# An antibody Fv against a bacterial cupin

The surface covered by the antibody lay mostly on a loop near the N-terminus of a bacterial cupin. This loop runs from charged residues into a stretch rich in glycine, proline and phenylalanine, and a nearby strand and the loop after it completed the site.

Target sequence: MRITRKGEFPGFPGSPDNFTGDVTFTDIYMTDEPGRIVGGTVKFSAGARTHWHSHPFGQILIVTEGTGWTQCEGQERVEINEGDIITCPSDIRHWHGATSATGMTHIAVAEGIDGAYADWQEPVTDEQYLN

Starting antibody: VH: EVQLVQSGAEVKKPGASVKVSCKASGYTFTDYGIYWVRQAPGQGLEWIGEILPETGRTNFNEKFKSRATLTVDTSTSTAYLELSSLRSEDTAVYYCARSDAFEYWGQGTLVTVSS VL: DIQMTQSPSSLSASVGDRVTITCKASQNIYKLLAWFQQKPGKAPKGLIYSATSRFSGVPSRFSGSGSGTDFTLTISSLQPEDFATYYCQQFKESPYTFGQGTKVEIK

Predicted structure:
Amino acid sequence: MRITRKGEFPGFPGSPDNFTGDVTFTDIYMTDEPGRIVGGTVKFSAGARTHWHSHPFGQILIVTEGTGWTQCEGQERVEINEGDIITCPSDIRHWHGATSATGMTHIAVAEGIDGAYADWQEPVTDEQYLN
Amino acid sequence: EVQLVQSGAEVKKPGASVKVSCKASGYTFTDYGIYWVRQAPGQGLEWIGEILPETGRTNFNEKFKSRATLTVDTSTSTAYLELSSLRSEDTAVYYCARSDAFEYWGQGTLVTVSS
Amino acid sequence: DIQMTQSPSSLSASVGDRVTITCKASQNIYKLLAWFQQKPGKAPKGLIYSATSRFSGVPSRFSGSGSGTDFTLTISSLQPEDFATYYCQQFKESPYTFGQGTKVEIK
Repeated sequence: MRITRKGEFPGFPGSPDNFTGDVTFTDIYMTDEPGRIVGGTVKFSAGARTHWHSHPFGQILIVTEGTGWTQCEGQERVEINEGDIITCPSDIRHWHGATSATGMTHIAVAEGIDGAYADWQEPVTDEQYLN
Repeated sequence: EVQLVQSGAEVKKPGASVKVSCKASGYTFTDYGIYWVRQAPGQGLEWIGEILPETGRTNFNEKFKSRATLTVDTSTSTAYLELSSLRSEDTAVYYCARSDAFEYWGQGTLVTVSS
Repeated sequence: DIQMTQSPSSLSASVGDRVTITCKASQNIYKLLAWFQQKPGKAPKGLIYSATSRFSGVPSRFSGSGSGTDFTLTISSLQPEDFATYYCQQFKESPYTFGQGTKVEIK
């Protein structure tokens, strides 16, 4: 059993290939093989968000701090708040991030196959983000 | 701009202690951990440990745990490494770095241990 | 502890050459690996994080690839300022160990 204490993980910035604005992964965690669970704790500054993306086996988000927005393609943007649990369906394009006014932190958990757990796509434009 | 500025070079005798400082500026000090790395002359890099300024929590490479102390002073945005019971093999350049993938490094502090 | 093994330990190349440096982890570290450049008398400077992502301001001739246990740093067209020692570092678990370094010398 391995315990990673709060703050022990060095963190790293979200790649501009997959994120808009200031994003930090403050923790990364996964099960060892044969397990397929991959997760991270992701901190979004105000205005920051993911690009459009999908997960072959879906994704769970757990908001731990602040207020954010999320949207599945073809649906309205919705607000998500501390304590909310979001279950995103498999292979549906979506995005998530902070609101324009405040930051947000969430846990994200997904399943991978052969190391593939997300299909990253185009940026969410300001027009799309601000709806 | 993010800067980590370290204290000057030190010469110590075996058995003594050294305390190296790392003053941070250009960001909120309590938002990131401070890592310490050393490099003996002509050698590679070795991770010593880390401290989280917000809580004072530390994590050490076991090799150094018994002799190294990491502290912070949040009022001056300064981190400290103290290494005790110095030996000649502790001669090295000591670096501090910010925890976010080690993007920002101090300039290094040469500590020379000689009789 | 996770052991990181770089190869080669040194190499000589000409300006314009393609240079490849490898790093092997003793266990699966996924993509939790960074590459650093260090010039004599200077602190290390970040090049690549998460195995493939360039830090801000890093020239596009630097690229990283790999996952799991085998990783590569490539310099597509070596420049005079690229004369340095290069290190990999794993971020999977503490102690966050470095490779032994690869010294790149200009012919």

Residues are numbered sequentially along each chain, without an antibody numbering scheme. Nothing here was measured: every structure and outcome is a computed prediction. In each round, a script mutated the best design so far, called the baseline.

## Round 1: Light-chain Y96M

With light-chain Y96M, the design ranked far lower than the starting antibody. The tyrosine, in CDR-L3, had hydrogen-bonded to the backbone of target E8 and rested against P10. Methionine has neither ring nor hydroxyl, which may explain why the mutant could not be placed reliably on the target.

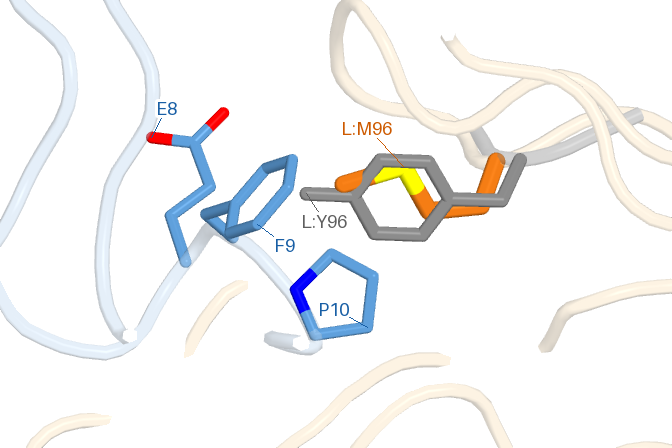
Light-chain Y96M near target E8, F9 and P10, with the old side chain in gray, the new one in orange and target residues in blue. Here and below, any dashes link polar atoms that lie close in one sampled model; the text goes by what most predictions agree on, which may be fewer bonds.

## Round 2: Light-chain Y49G and F91L

Light-chain Y49G and F91L together were predicted to impair binding. Framework Y49 had lain against target F12 and P13, whereas glycine only grazed F12. Leucine at 91, in CDR-L3, kept the contact with target P10 and also reached F12. Lost aromatic surface was a plausible cause, though the mutations could not be judged separately.

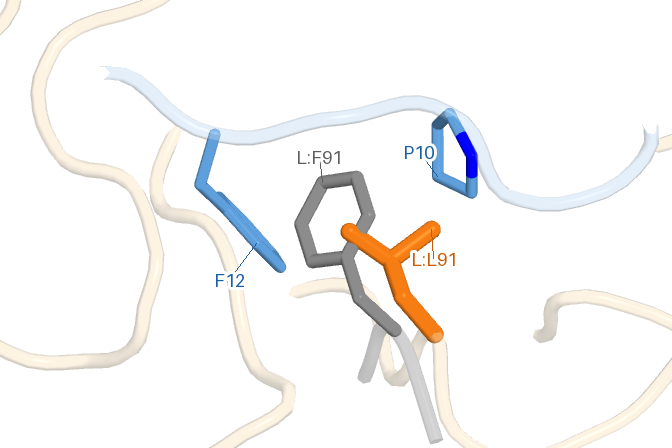
Light-chain F91L beside target P10 and F12.

## Round 3: Light-chain S50H and K92L

The design carrying light-chain S50H and K92L scored about level with the baseline. Histidine in CDR-L2 met target F12 and I28, where serine had only brushed F12. Leucine in CDR-L3 removed a positive charge close to target R2 and nestled against R2 and M30. The contacts did not explain why these apparent gains brought no advantage, and neither mutation was kept.

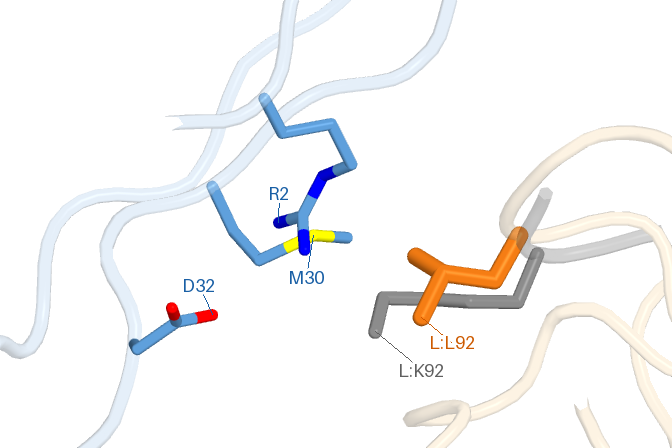
Light-chain K92L with target R2, M30 and D32.

## Round 4: Heavy-chain N59K, light-chain Y30L and F91V

Combining heavy-chain N59K with light-chain Y30L and F91V made the modelled interface deteriorate sharply. N59 had touched target E8, F91 had touched P10, and Y30 had lain against M30 while hydrogen-bonding to the backbone of T31. No dependable binding geometry emerged. The loss of aromatic rings may have contributed, but no single mutation could be blamed.

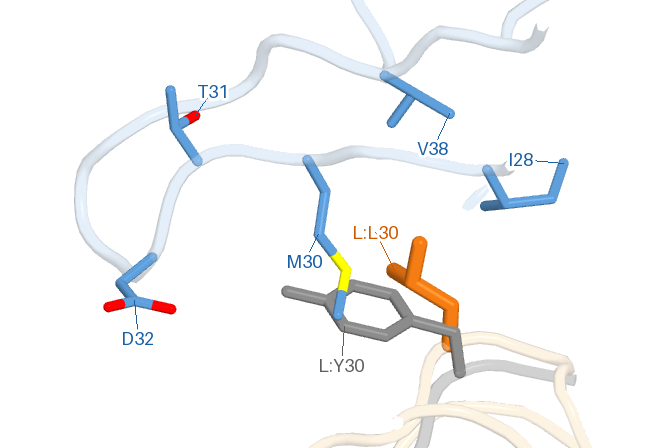
Light-chain Y30L among target I28, M30, T31, D32 and V38.

## Round 5: Heavy-chain S99I and D100W

With heavy-chain S99I and D100W in CDR-H3, the antibody was predicted to bind worse. S99 had sat against target P10, and D100 had formed a backbone-to-backbone hydrogen bond with it. The mutant's placement was uncertain, perhaps because bulkier side chains hindered so close an approach of the main chains.

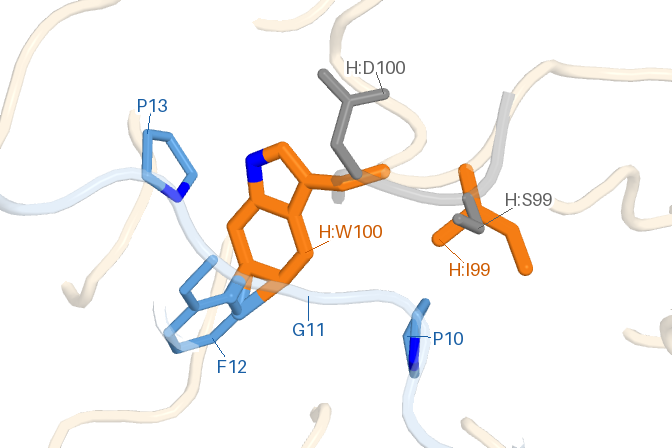
Heavy-chain D100W and S99I near target P10, G11, F12 and P13.

## Round 6: Heavy-chain E50D and light-chain K92Y

Heavy-chain E50D with light-chain K92Y improved the modelled interface, and this design became the baseline. Tyrosine replaced the like-charge pairing with target R2 by hydrogen bonds to R2 and D32, and lay against R2 and M30. The shorter aspartate in CDR-H2 drew back from target E8, possibly easing repulsion between the acids.

Heavy-chain Y35 also gained hydrogen bonds to the backbone of target G7 and F9, although heavy-chain D100 lost its bond to P10 and R57 its contact with R5. Either mutation, or both, could have supplied the gain.

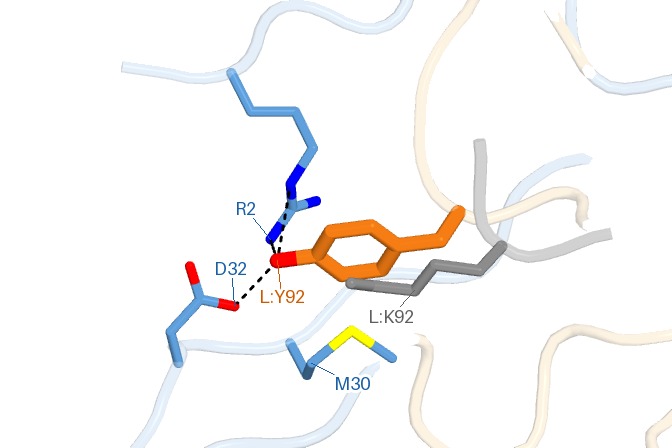
Light-chain K92Y with target R2, M30 and D32.

## Round 7: Light-chain Y96R

Light-chain Y96R scored far below the new baseline. The tyrosine had by now settled against target E8 and F9. Arginine might in principle have paired with E8, yet the model found no convincing arrangement. As with methionine, a flexible chain seemed a poor substitute for a flat ring.

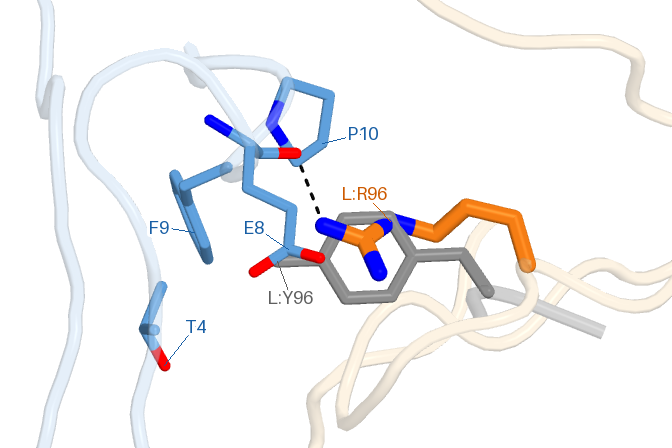
Light-chain Y96R near target T4, E8, F9 and P10.

## Round 8: Heavy-chain D50E, light-chain Y30R and Y96T

Heavy-chain D50E, joined by light-chain Y30R and Y96T, was predicted to impair binding severely. The mutations restored the longer acid near target E8, removed the tyrosine that touched M30 and bonded to the backbone of E33, and took away the ring against E8 and F9. The complex could not be modelled with confidence. Given the earlier rounds, losing Y96 might have been enough.

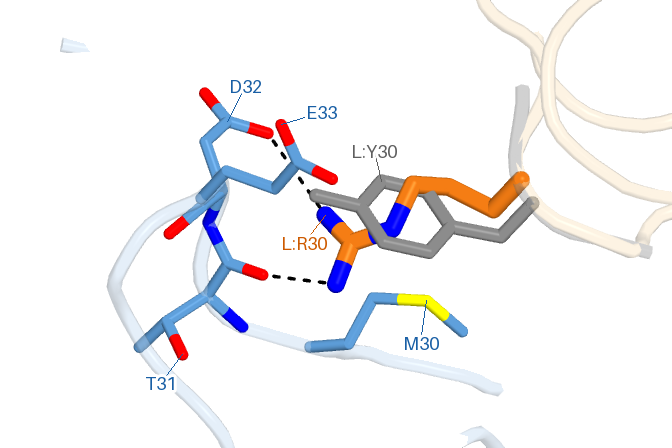
Light-chain Y30R beside target M30, T31, D32 and E33.

## Round 9: Heavy-chain S99G

The antibody with heavy-chain S99G was predicted to bind better and became the baseline. Glycine made less contact with target P10 than serine had, but neighbouring heavy-chain D100 regained its backbone hydrogen bond to that proline. Removing the side chain probably gave CDR-H3 the room or flexibility to meet the target's main chain.

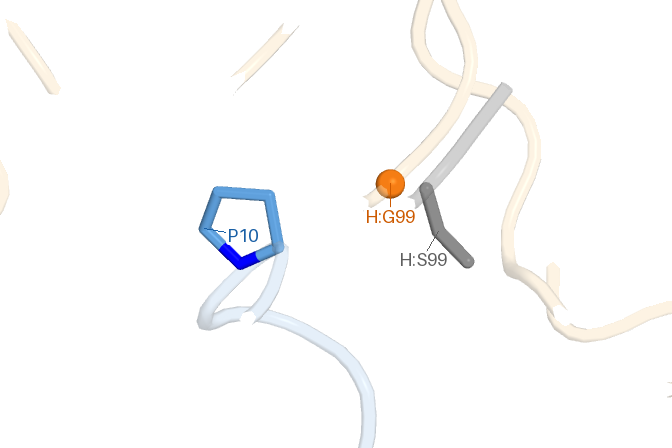
Heavy-chain S99G next to target P10.

## Round 10: Heavy-chain G99L

Heavy-chain G99L ranked far lower than its glycine parent. Leucine only skimmed target P10 and G11, while backbone hydrogen bonds disappeared between heavy-chain D100 and target P10, Y35 and G7, and N59 and K6. New contacts, including a bond from Y35 to the P10 backbone, did not compensate. The added bulk appeared to shift the target loop out of position.

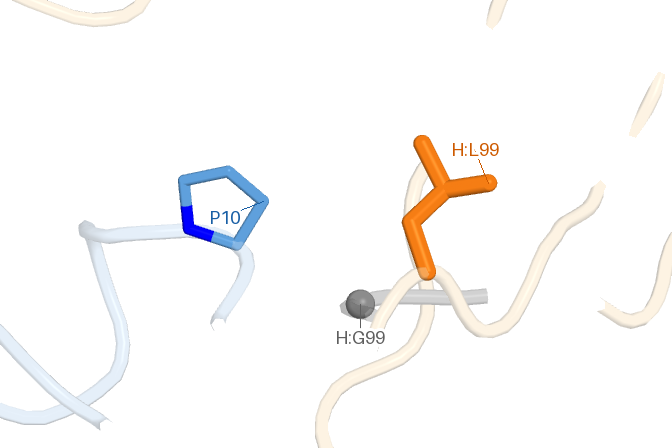
Heavy-chain G99L next to target P10.

## Round 11: Heavy-chain D50E and light-chain F91W

The modelled interface deteriorated greatly under heavy-chain D50E and light-chain F91W. Tryptophan touched target F9, P10 and F12, as phenylalanine had, while glutamate brought its negative charge close to target E8. Heavy-chain Y35 and N59 lost their bonds to the backbone of target G7 and K6, respectively. Repulsion was a reasonable explanation, but crowding by the larger ring could not be excluded.

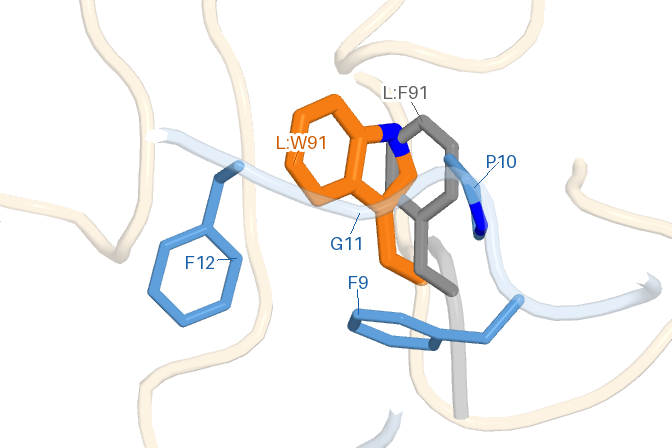
Light-chain F91W against target F9, P10, G11 and F12.

## Round 12: Heavy-chain N59L, light-chain Y49H and F91L

A design with heavy-chain N59L and light-chain Y49H and F91L scored far below the baseline. Leucine at 59 still touched target E8 but could not replace the asparagine's hydrogen bond to the K6 backbone. Histidine preserved the contacts with F12 and P13, whereas leucine at 91 lost F9. A new salt bridge between heavy-chain D31 and target K43 apparently could not offset the looser hold on the loop.

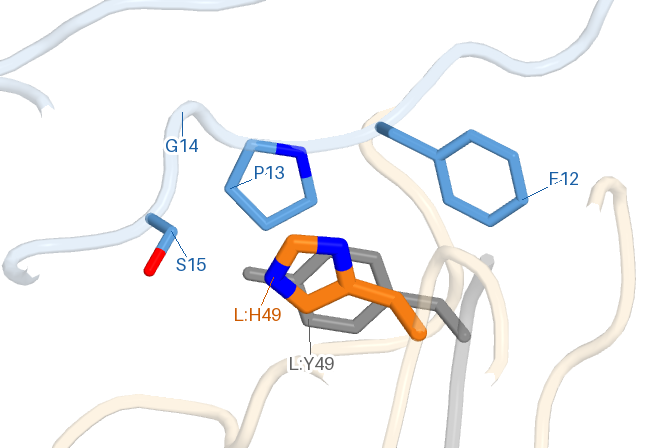
Light-chain Y49H near target F12, P13, G14 and S15.

## Round 13: Heavy-chain Y35I and G99E

Heavy-chain Y35I and G99E left the antibody predicted to bind much worse. Y35, in CDR-H1, had bonded to the backbone of target G7 and F9 and lain against E8 and P10. Isoleucine lacks the hydroxyl, and glutamate added bulk and charge beside P10. Either could account for the absence of a trustworthy model of the complex.

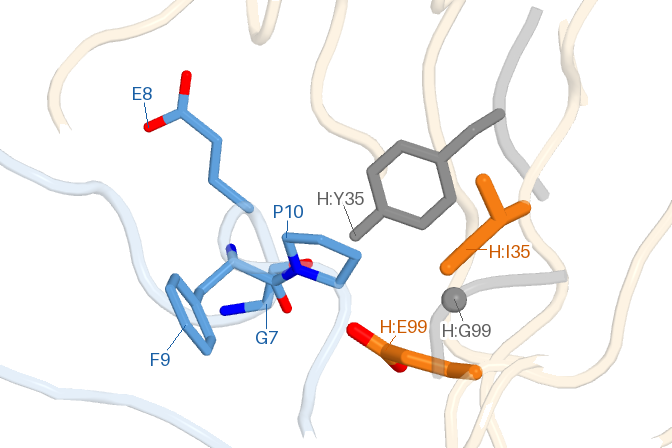
Heavy-chain Y35I and G99E with target G7, E8, F9 and P10.

## Round 14: Heavy-chain Y35A

On its own, heavy-chain Y35A ranked far lower than the baseline. Alanine made no lasting contact with the target, and heavy-chain N59 and D100 also lost their bonds to the backbone of target K6 and P10. The tyrosine therefore seemed to hold the loop where other antibody residues could reach it.

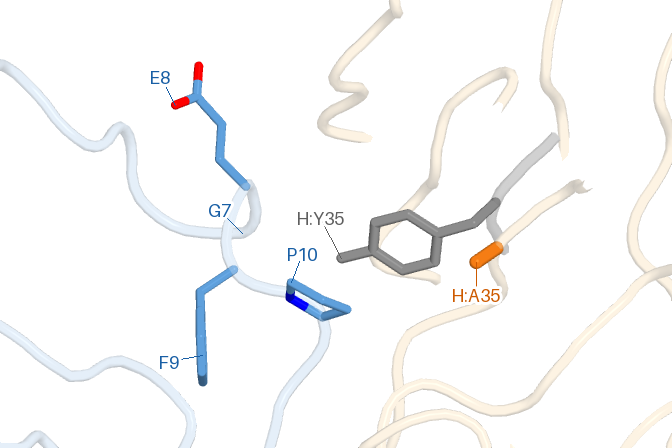
Heavy-chain Y35A with target G7, E8, F9 and P10.

## Round 15: Heavy-chain G99Q, light-chain L32F and S94A

Heavy-chain G99Q with light-chain L32F and S94A was predicted to impair binding heavily. Glutamine bonded to the backbone of target G7, E8 and F9, but heavy-chain Y35 lost its own bonds to G7 and F9, suggesting displacement of an existing partner. Phenylalanine kept the leucine's contacts with target I28 and M30, while alanine gave up the serine's hydrogen bond to E8. Their separate effects remained unknown.

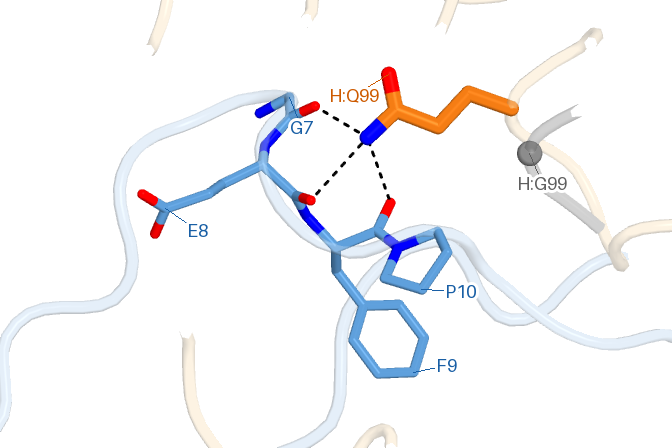
Heavy-chain G99Q beside target G7, E8, F9 and P10.

## Round 16: Light-chain L32N, Y49H and Y92F

With light-chain L32N, Y49H and Y92F, the modelled interface deteriorated drastically. Asparagine put a polar group where leucine had met hydrophobic target I28 and M30. Histidine shrank the ring facing F12 and P13, and phenylalanine lacked the hydroxyl suited to bonding with R2 and D32. No reliable placement was found, so each remained only a possible cause.

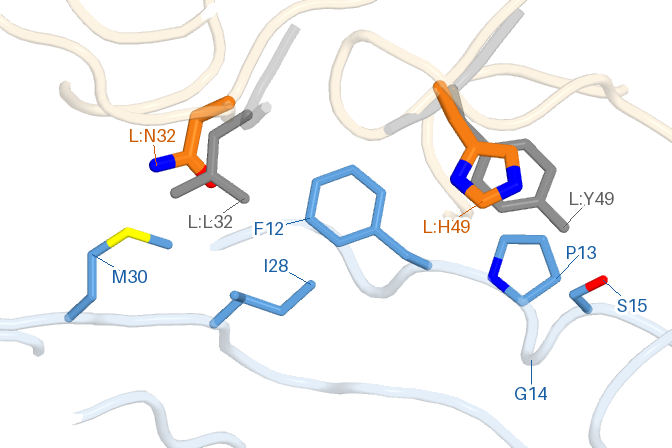
Light-chain Y49H and L32N with target F12, P13, G14, S15, I28 and M30.

## Round 17: Heavy-chain G56D and R57Y, light-chain T52D

Heavy-chain G56D and R57Y with light-chain T52D scored above the baseline and were kept. Tyrosine in CDR-H2 lay against target K6, as arginine had, but without setting a positive charge beside the lysine. Heavy-chain position 56 and light-chain position 52 had no persistent target contact before or after. Charge relief may have helped, though the contacts alone did not explain the gain.

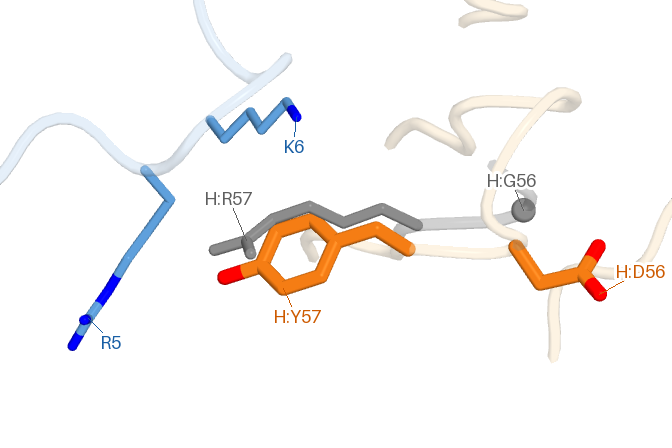
Heavy-chain R57Y and G56D near target R5 and K6.

## The best design

The design from round 17 was the best overall, ranking far higher than the start with a confidently predicted interface. It carried heavy-chain E50D, G56D, R57Y and S99G, and light-chain T52D and K92Y.

Final antibody: VH: EVQLVQSGAEVKKPGASVKVSCKASGYTFTDYGIYWVRQAPGQGLEWIGDILPETDYTNFNEKFKSRATLTVDTSTSTAYLELSSLRSEDTAVYYCARGDAFEYWGQGTLVTVSS VL: DIQMTQSPSSLSASVGDRVTITCKASQNIYKLLAWFQQKPGKAPKGLIYSADSRFSGVPSRFSGSGSGTDFTLTISSLQPEDFATYYCQQFYESPYTFGQGTKVEIK

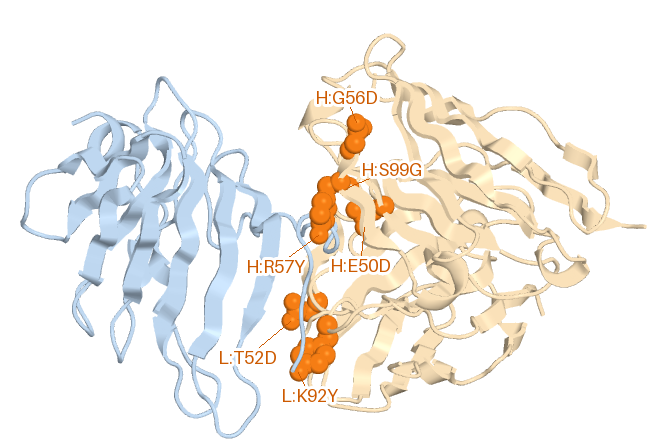
The final complex, with the target in pale blue, the antibody in pale orange and side chains that differ from the start as orange spheres.

## What this target wants from a binder

The predictions favored gripping the backbone of the target loop from K6 to G11, using heavy-chain Y35, N59 and the main chain of D100 and A101. Single mutations gave the firmest evidence: tyrosine at heavy-chain 35 and light-chain 96, and glycine at heavy-chain 99 to leave room beside target P10.

Combined mutations suggested, less securely, aromatic rings at light-chain 49 and 91 for target F9, P10, F12 and P13, and light-chain Y30 and L32 for the hydrophobic patch at I28 and M30. The favored designs also had tyrosine at light-chain 92 bridging target R2 and D32, a short aspartate at heavy-chain 50 and, in the best, tyrosine at heavy-chain 57 beside target K6.

The predictions argued against bulk at heavy-chain 99, against replacing the central tyrosines and, more tentatively, against like charges near target R2, K6 and E8. New contacts were of little value when they came at the expense of the existing hydrogen bonds to the loop's backbone.